The target is a bacterial Activator of Hsp90 ATPase homologue 1/2-like C-terminal domain-containing protein.

Target sequence: MSDFTIYHHVGIKADVKAVYQALTTDRGLASWWTKETKGAGPVGAKITFTFNTVNMIFEVVELNENNLIKWQCVDGGGEEWPGTTISFALKQDELQTHLSFKHAGWRNDEGMLSHCSTKWAVFLLSLKKYLESGKGNPFPDDVQINYS

Starting binder sequence: MSRSSRERRRNRRRARRLLRRAQYELRKYKRLERSGEASEAELERQENRVAKLYSEARSLRKLNGPSDNPEDIELTRALNKFEVKLMRQFGYY

Here is the predicted structure of the unmutated complex.
């Protein structure tokens, strides 16, 4: 009963290979999520994302070229993120690449899930902007959702 | 007490001091923001101070590794709770 998923869907007017590269390389990830990104690579690689000295570390657990990227959170995000998985499923048609996003394995839907869902929407729109215009809004240039 | 036990105890004590300082600096940030008298540069410096203190405290806890020690468990819980405050205040992820 305690297994919740954040879902998003976004259409990106870019070739699926370009979308895949933006999700699987340090340069690509740094262009839309956070500028300080290091360690992207094959299955088993550990990627460090840094937000003003605060680190998130993911392990790459599945890669299907131009189709699927899946990470598992191994550190960061307080108590709620470690052990959760993040996946990007890609499908191109003649008009665009469809990206189906999941952040699965949440144990609590009353904690940070809602906040993180909003931040994921912000950063997925940054990804779309990067791929469609050449310039995203990675941290620290992202849209702020501050509240107290 | 062994050398490694003394080192782990020292790491916990220092991490707690850093976390208490981070909590204080976050309260100061909120007061400065609410006052309307702080510049954007002052608020940014204060935010960076909070984040650095937290990151150092987290690093010291990680040096002790996985642990069944009640003091390490409680420190981890406190660090995780504070990270939630950072995410809500500064919107990192």
């Amino acid at each position: 009963m305690s297994d919740f998923t954040i879902y998003h869907h976004v259409g990106i007017k870019a070739d699926v290979k370009a979308v895949y590269q933006a999700l699987t390389t340090d340069r690509g990830l740094a262009s839309w999520w956070t500028k300080e990104t290091k360690g992207a690579g094959p299955v088993g690689a550990k990627i460090t994302f840094t937000f003003n000295t605060v680190n998130m570390i993911f392990e790459v657990v599945e890669l299907n070229e131009n189709n699927l990227i899946k990470w598992q959170c191994v550190d960061g995000g307080g108590e709620e993120w470690p052990g959760t998985t993040i996946s990007f499923a890609l499908k191109q048609d003649e008009l665009q690449t469809h990206l189906s996003f999941k952040h699965a394995g949440w144990r609590n839907d009353e904690g940070m899930l809602s906040h993180c869902s909003t931040k994921w929407a912000v950063f997925l729109l940054s990804l779309k902007k990067y791929l469609e215009s050449g310039k995203g809004n990675p941290f620290p240039d992202d849209v702020q959702i501050n509240y107290s | 007490m062994s050398r490694s036990s003394r080192e782990r105890r020292r790491n916990r004590r220092r991490a707690r001091r850093l976390l208490r300082r981070a909590q204080y600096e976050l309260r100061k940030y909120k007061r400065l923001e609410r006052s309307g008298e702080a510049s954007e540069a002052e608020l940014e410096r204060q935010e960076n101070r909070v984040a650095k203190l937290y990151s150092e405290a987290r690093s010291l806890r990680k040096l002790n590794g996985p642990s069944d020690n009640p003091e390490d468990i409680e420190l981890t819980r406190a660090l995780n709770k504070f990270e939630v405050k950072l995410m809500r205040q500064f919107g990192y992820y």

Every structure and binding outcome described here was computed rather than measured.

## Candidate 1: Y93W

The binder's last residue, Y93, lay against target F51, V54, M56, G77 and W81 and hydrogen-bonded to the G77 backbone. Judged against the starting design, the Y93W variant's predicted hold on the target was neither firmer nor looser.

Tryptophan kept target M56 and W81 and reached C116, but gave up the other contacts. Binder E47 gained a hydrogen bond to target N52, while binder G91 lost its bond to target K119. Gains and losses may have balanced. The starting sequence remained the working design.

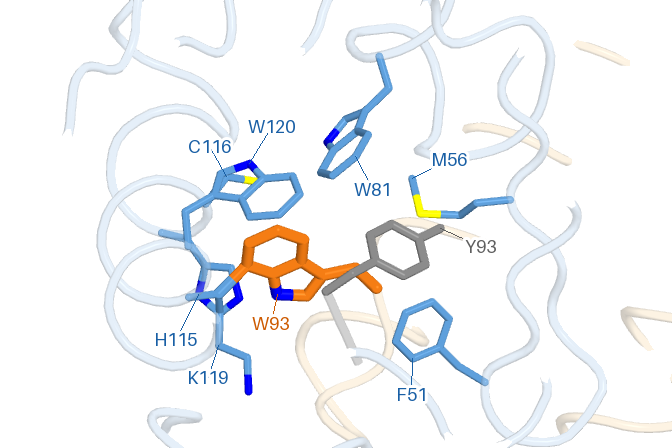
Y93W, with the old side chain gray, the new one orange and target residues, including F51, M56, W81 and C116, blue. The close-ups each come from a single predicted structure, whose polar contacts are dashed; the discussion ignores those that don't recur across predictions.

## Candidate 2: G91E/Y92V

In the binder's terminal loop, the G91 backbone hydrogen-bonded to target K119, while Y92 contacted target F51, N52, V54 and F139 and hydrogen-bonded to N52. G91E/Y92V versus the working design: predicted to be much weaker.

E91 formed a salt bridge with target K119 and bonded to the I145 and N146 backbones, but approached the target's negatively charged D142. V92 reached only target F51 and F139, and binder K62 lost its salt bridge to target D75. The missing ring, charge repulsion or lost glycine flexibility could have been responsible. Neither substitution was kept.

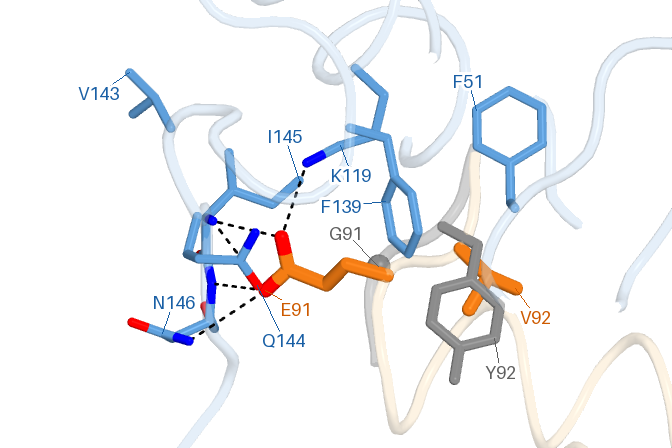
G91E/Y92V beside target F51, K119, F139, I145 and N146.

## Candidate 3: Y92E

This substitution replaced the binder ring lying against target F51, N52, V54 and F139 with glutamate. As I read the prediction, Y92E was a large loss for binding.

The binder could not be placed reliably, so its new contacts were unknown. A carboxylate probably suited this largely nonpolar patch poorly. Tyrosine stayed.

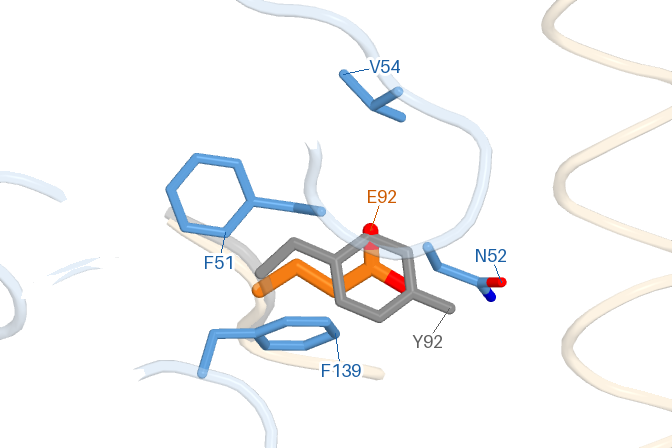
Y92E with target F51, N52, V54 and F139.

## Candidate 4: Y92A

Alanine reduced the same tyrosine, with its packing and its hydrogen bond to target N52, to a methyl group. In the presence of Y92A, modelled binding appeared greatly diminished, and the substitution was dropped.

Again, no dependable arrangement emerged. Because alanine added no charge, losing the tyrosine side chain seemed sufficient to disrupt the interface.

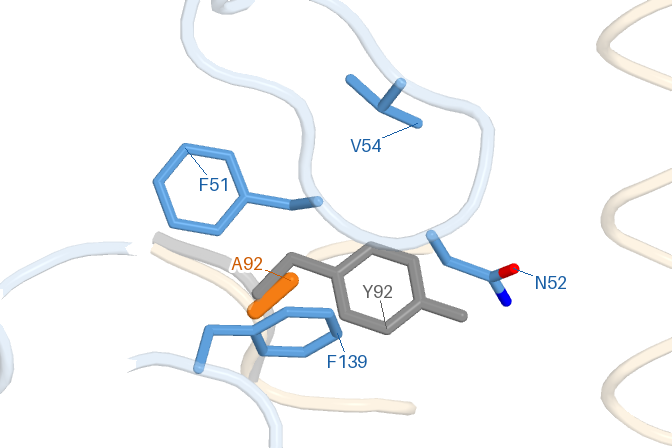
Y92A among target F51, N52, V54 and F139.

## Candidate 5: E83V

E83, in binder helix 3, rested against target G77 and hydrogen-bonded to the G77 and G78 backbones. Judged against the working design, the E83V variant's predicted hold was firmer.

Valine only grazed target V54, G77 and G78, while binder R58 gained a salt bridge to target D75. Glutamate's hydrogen bonds may not have repaid the cost of stripping water from its charge beside an acidic target loop. E83V entered the working design.

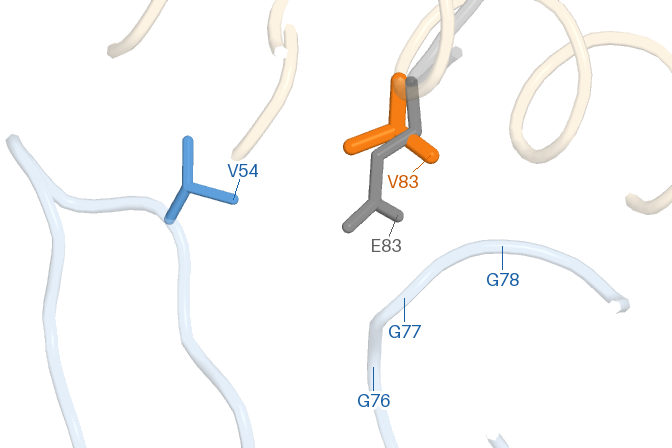
E83V near target V54, G76, G77 and G78.

## Candidate 6: A51L/K52R

In binder helix 2, A51 touched target N52 and made a backbone hydrogen bond to target T53, which binder K52 merely brushed. A51L/K52R versus the working design: computed to be far weaker.

L51 still touched target N52 but lost the backbone bond, and R52 found no lasting partner. Binder S55 lost its hydrogen bonds to target T53, and binder Y54 left target V54. Leucine's bulk may have displaced the helix, although its effect was not isolated. Both substitutions were discarded.

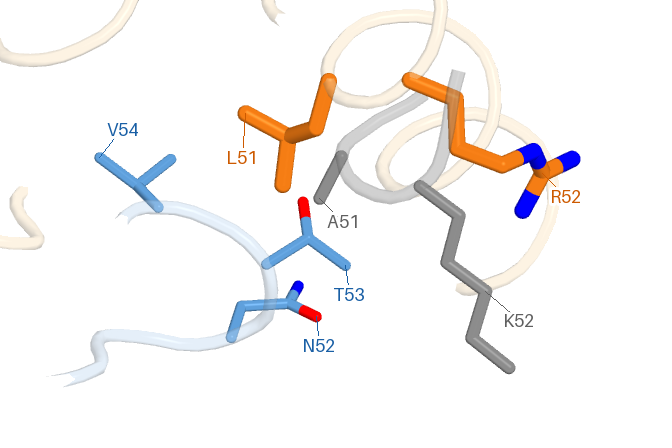
A51L/K52R opposite target N52, T53 and V54.

## Candidate 7: E44D/A51P

Binder E44, also in helix 2, had no persistent target contact, whereas A51 met target N52 and T53. The way I see it, E44D/A51P was a non-event for predicted binding.

D44 remained uninvolved, and P51 preserved alanine's contacts, although binder Y92 lost its hydrogen bond to target N52. Proline often strains helices, but its compactness may have suited this close approach. The working design was unchanged.

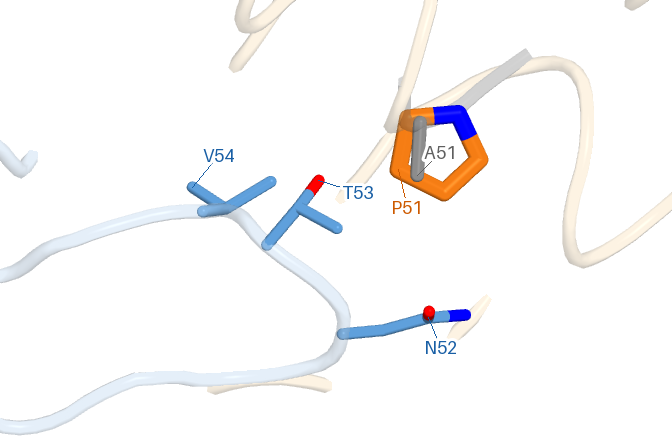
A51P alongside target N52, T53 and V54.

## Candidate 8: F90W

F90, at the end of binder helix 3, made only glancing contact with target Q144. With F90W present, modelled binding appeared essentially unaffected.

Tryptophan skimmed target F139 and Q144, so the larger ring probably buried little additional surface. Phenylalanine was retained.

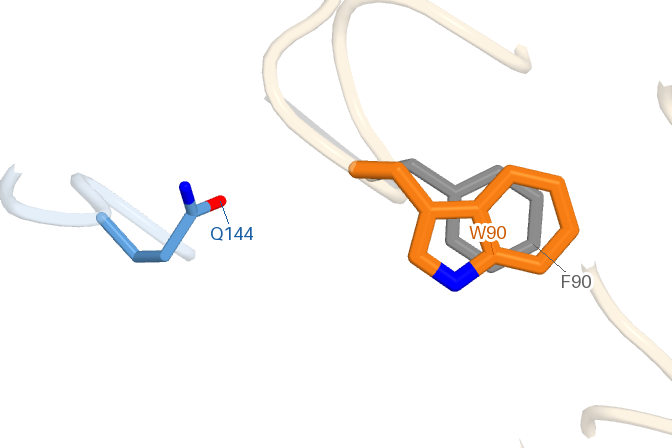
F90W next to target Q144.

## Candidate 9: N48T/A51M

In binder helix 2, N48 hydrogen-bonded to target N52, and A51 sat against target N52 and T53. Judged against the working design, the N48T/A51M variant's expected hold was much looser.

T48 scarcely reached target N52. M51 kept alanine's contacts and added target V54, but binder Y92 and Y93 both lost their packing there. Methionine may have crowded out the tyrosines, or the missing hydrogen bond may have mattered more. Neither substitution was carried forward.

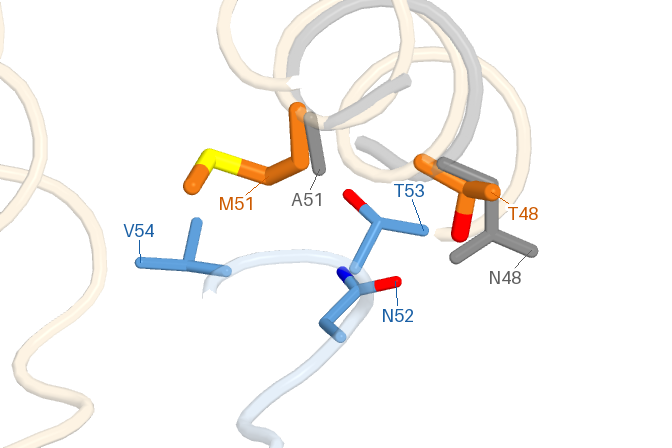
N48T/A51M with target N52, T53 and V54.

## Candidate 10: Y54R/Y93D

Y54, in binder helix 2, leaned on target V54, while Y93 nestled among target residues including F51, M56 and W81. Y54R/Y93D versus the working design: predicted to be far weaker.

No trustworthy bound structure was obtained. Putting charges where aromatic rings had covered nonpolar surface was a likely cause, though the blame could not be divided. Both tyrosines stayed.

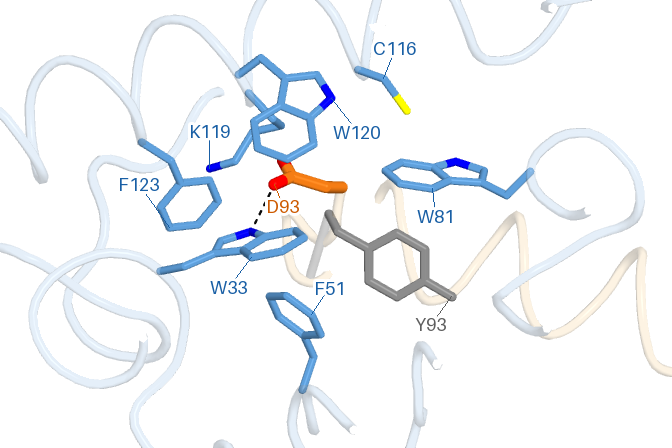
Y93D amid target W33, F51, W81, W120 and F123.

## Candidate 11: Y54K/G91D

These substitutions changed binder Y54, which contacted target V54, and binder G91, whose backbone bonded to target K119. To my eye, Y54K/G91D was a major loss for computed binding, and it was set aside.

The binder's placement was too uncertain to assign contacts. Lysine may have replaced the ring's packing poorly, and aspartate may have restricted a loop shape that glycine allowed.

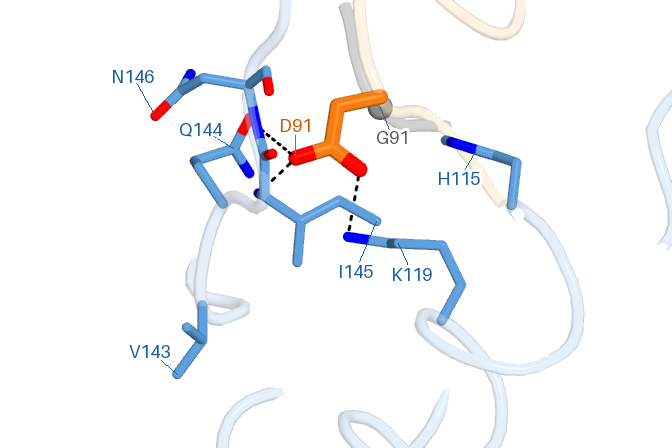
G91D near target H115, K119, Q144 and N146.

## Candidate 12: R45A/V84D

R45, in binder helix 2, had no stable target partner, while V84, in helix 3, lay against target M112. In the presence of R45A/V84D, predicted binding appeared enhanced.

A45 stayed out of contact. D84 still touched target M112 but sat near the like charge of target E80, and some packing disappeared elsewhere, including that of binder M87 against target M112. These contacts did not explain the gain, and neither substitution could be credited alone. Both joined E83V in the working design.

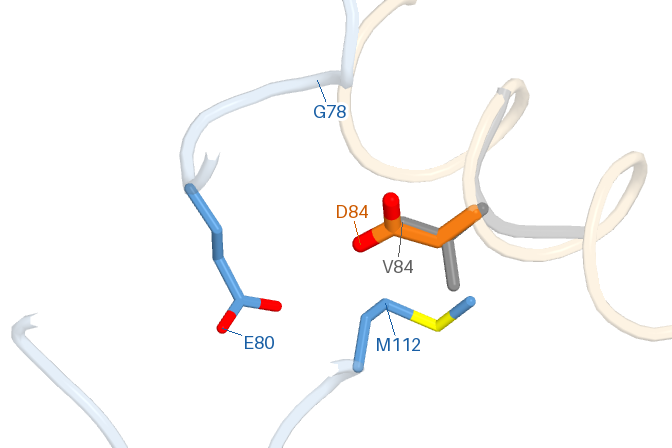
V84D beside target G78, E80 and M112.

## Candidate 13: K52E/V83S

Binder K52 lightly touched target T53, and binder V83 grazed target V54 and G78. Judged against the working design, the K52E/V83S variant's modelled hold was far looser.

Both new side chains also made only marginal contacts. However, binder D84 left target M112, and binder R88 lost a hydrogen bond to the target's G111 backbone. Serine may have let helix 3 shift, but the charge reversal could also have contributed. The pair was rejected.

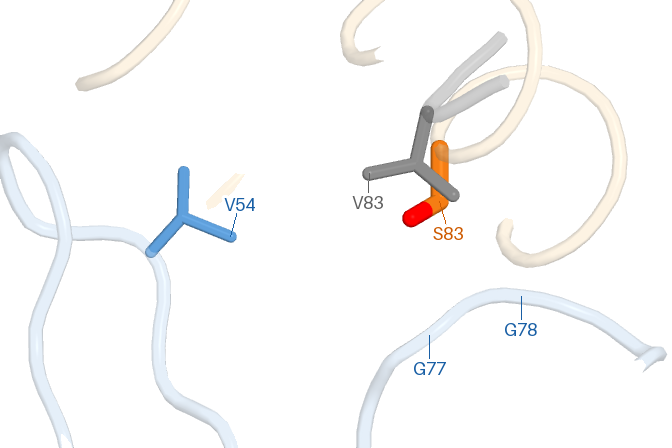
V83S with target V54, G77 and G78.

## Candidate 14: Y54M/R88W

Binder Y54 contacted target V54, while R88, in helix 3, lay along target M112 and bonded to the G111 backbone. Y54M/R88W versus the working design: expected to be much weaker.

M54 made no lasting contact, and binder S55 lost a hydrogen bond to target T53. W88 met target M112 and Y147 but lacked the G111 bond. The added packing apparently failed to offset these losses, and neither substitution was adopted.

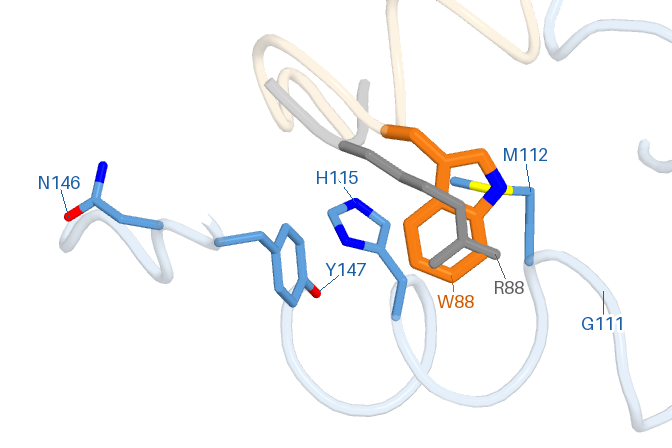
R88W among target G111, M112, H115 and Y147.

## Candidate 15: S55L/R88A

S55, in binder helix 2, hydrogen-bonded to the side chain and backbone of target T53, and binder R88 engaged target G111 and M112. The way I see it, S55L/R88A was a large loss for predicted binding.

L55 touched target T53 without hydrogen bonding, A88 had no steady partner, and binder K62 lost its salt bridge to target D75. Removing polar anchors from both helices plausibly caused the decline, though their shares were unknown. The working design stood.

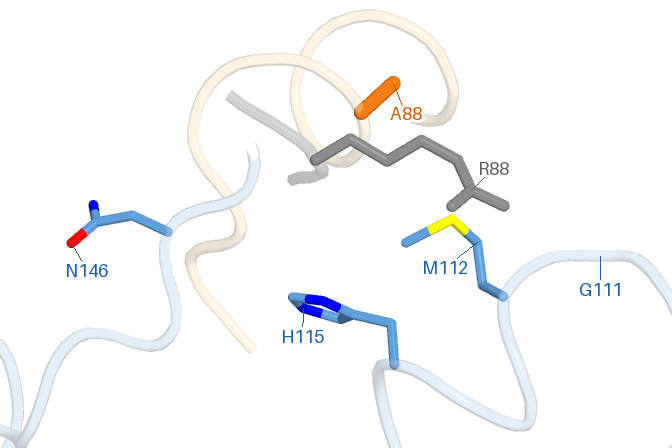
R88A opposite target G111, M112, H115 and N146.

## The final design

The best design carried R45A/E83V/V84D. It was predicted to bind far better than the start, with a confidently modelled interface.

Final binder sequence: MSRSSRERRRNRRRARRLLRRAQYELRKYKRLERSGEASEAELEAQENRVAKLYSEARSLRKLNGPSDNPEDIELTRALNKFVDKLMRQFGYY

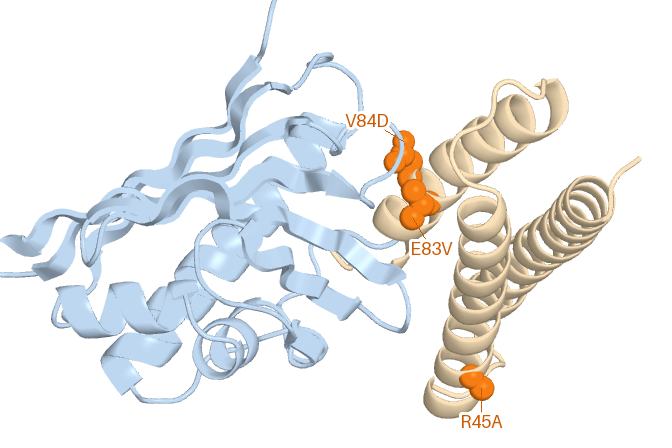
The final complex, with the target pale blue, the binder pale orange and the R45A/E83V/V84D side chains as orange spheres.

## What the target wanted from a binder

The predictions favored an aromatic binder tail, with Y92 against target F51, N52, V54 and F139, and Y93 against target F51, M56 and W81. Evidence was clearest at binder position 92, where alanine or glutamate alone was very costly. Tryptophan was tolerated at 90 and 93 without benefit.

Along binder helix 2, they favored a compact residue at 51, the hydrogen-bonding N48 and S55, and the aromatic Y54, all facing target N52 to V54. Binder R58 and K62 paired with target D75. Farther along the binder, they favored valine over glutamate at 83, aspartate at 84 when accompanied by R45A, R88 reaching target G111, and G91 beside target K119.

The changes they disfavored in the binder were loss of the tail's rings, bulk at 51 or 55, charge at 54 or 91, replacement of R88, and K52E/V83S. Apart from position 92, these warnings came from paired substitutions and remained tentative for any single residue.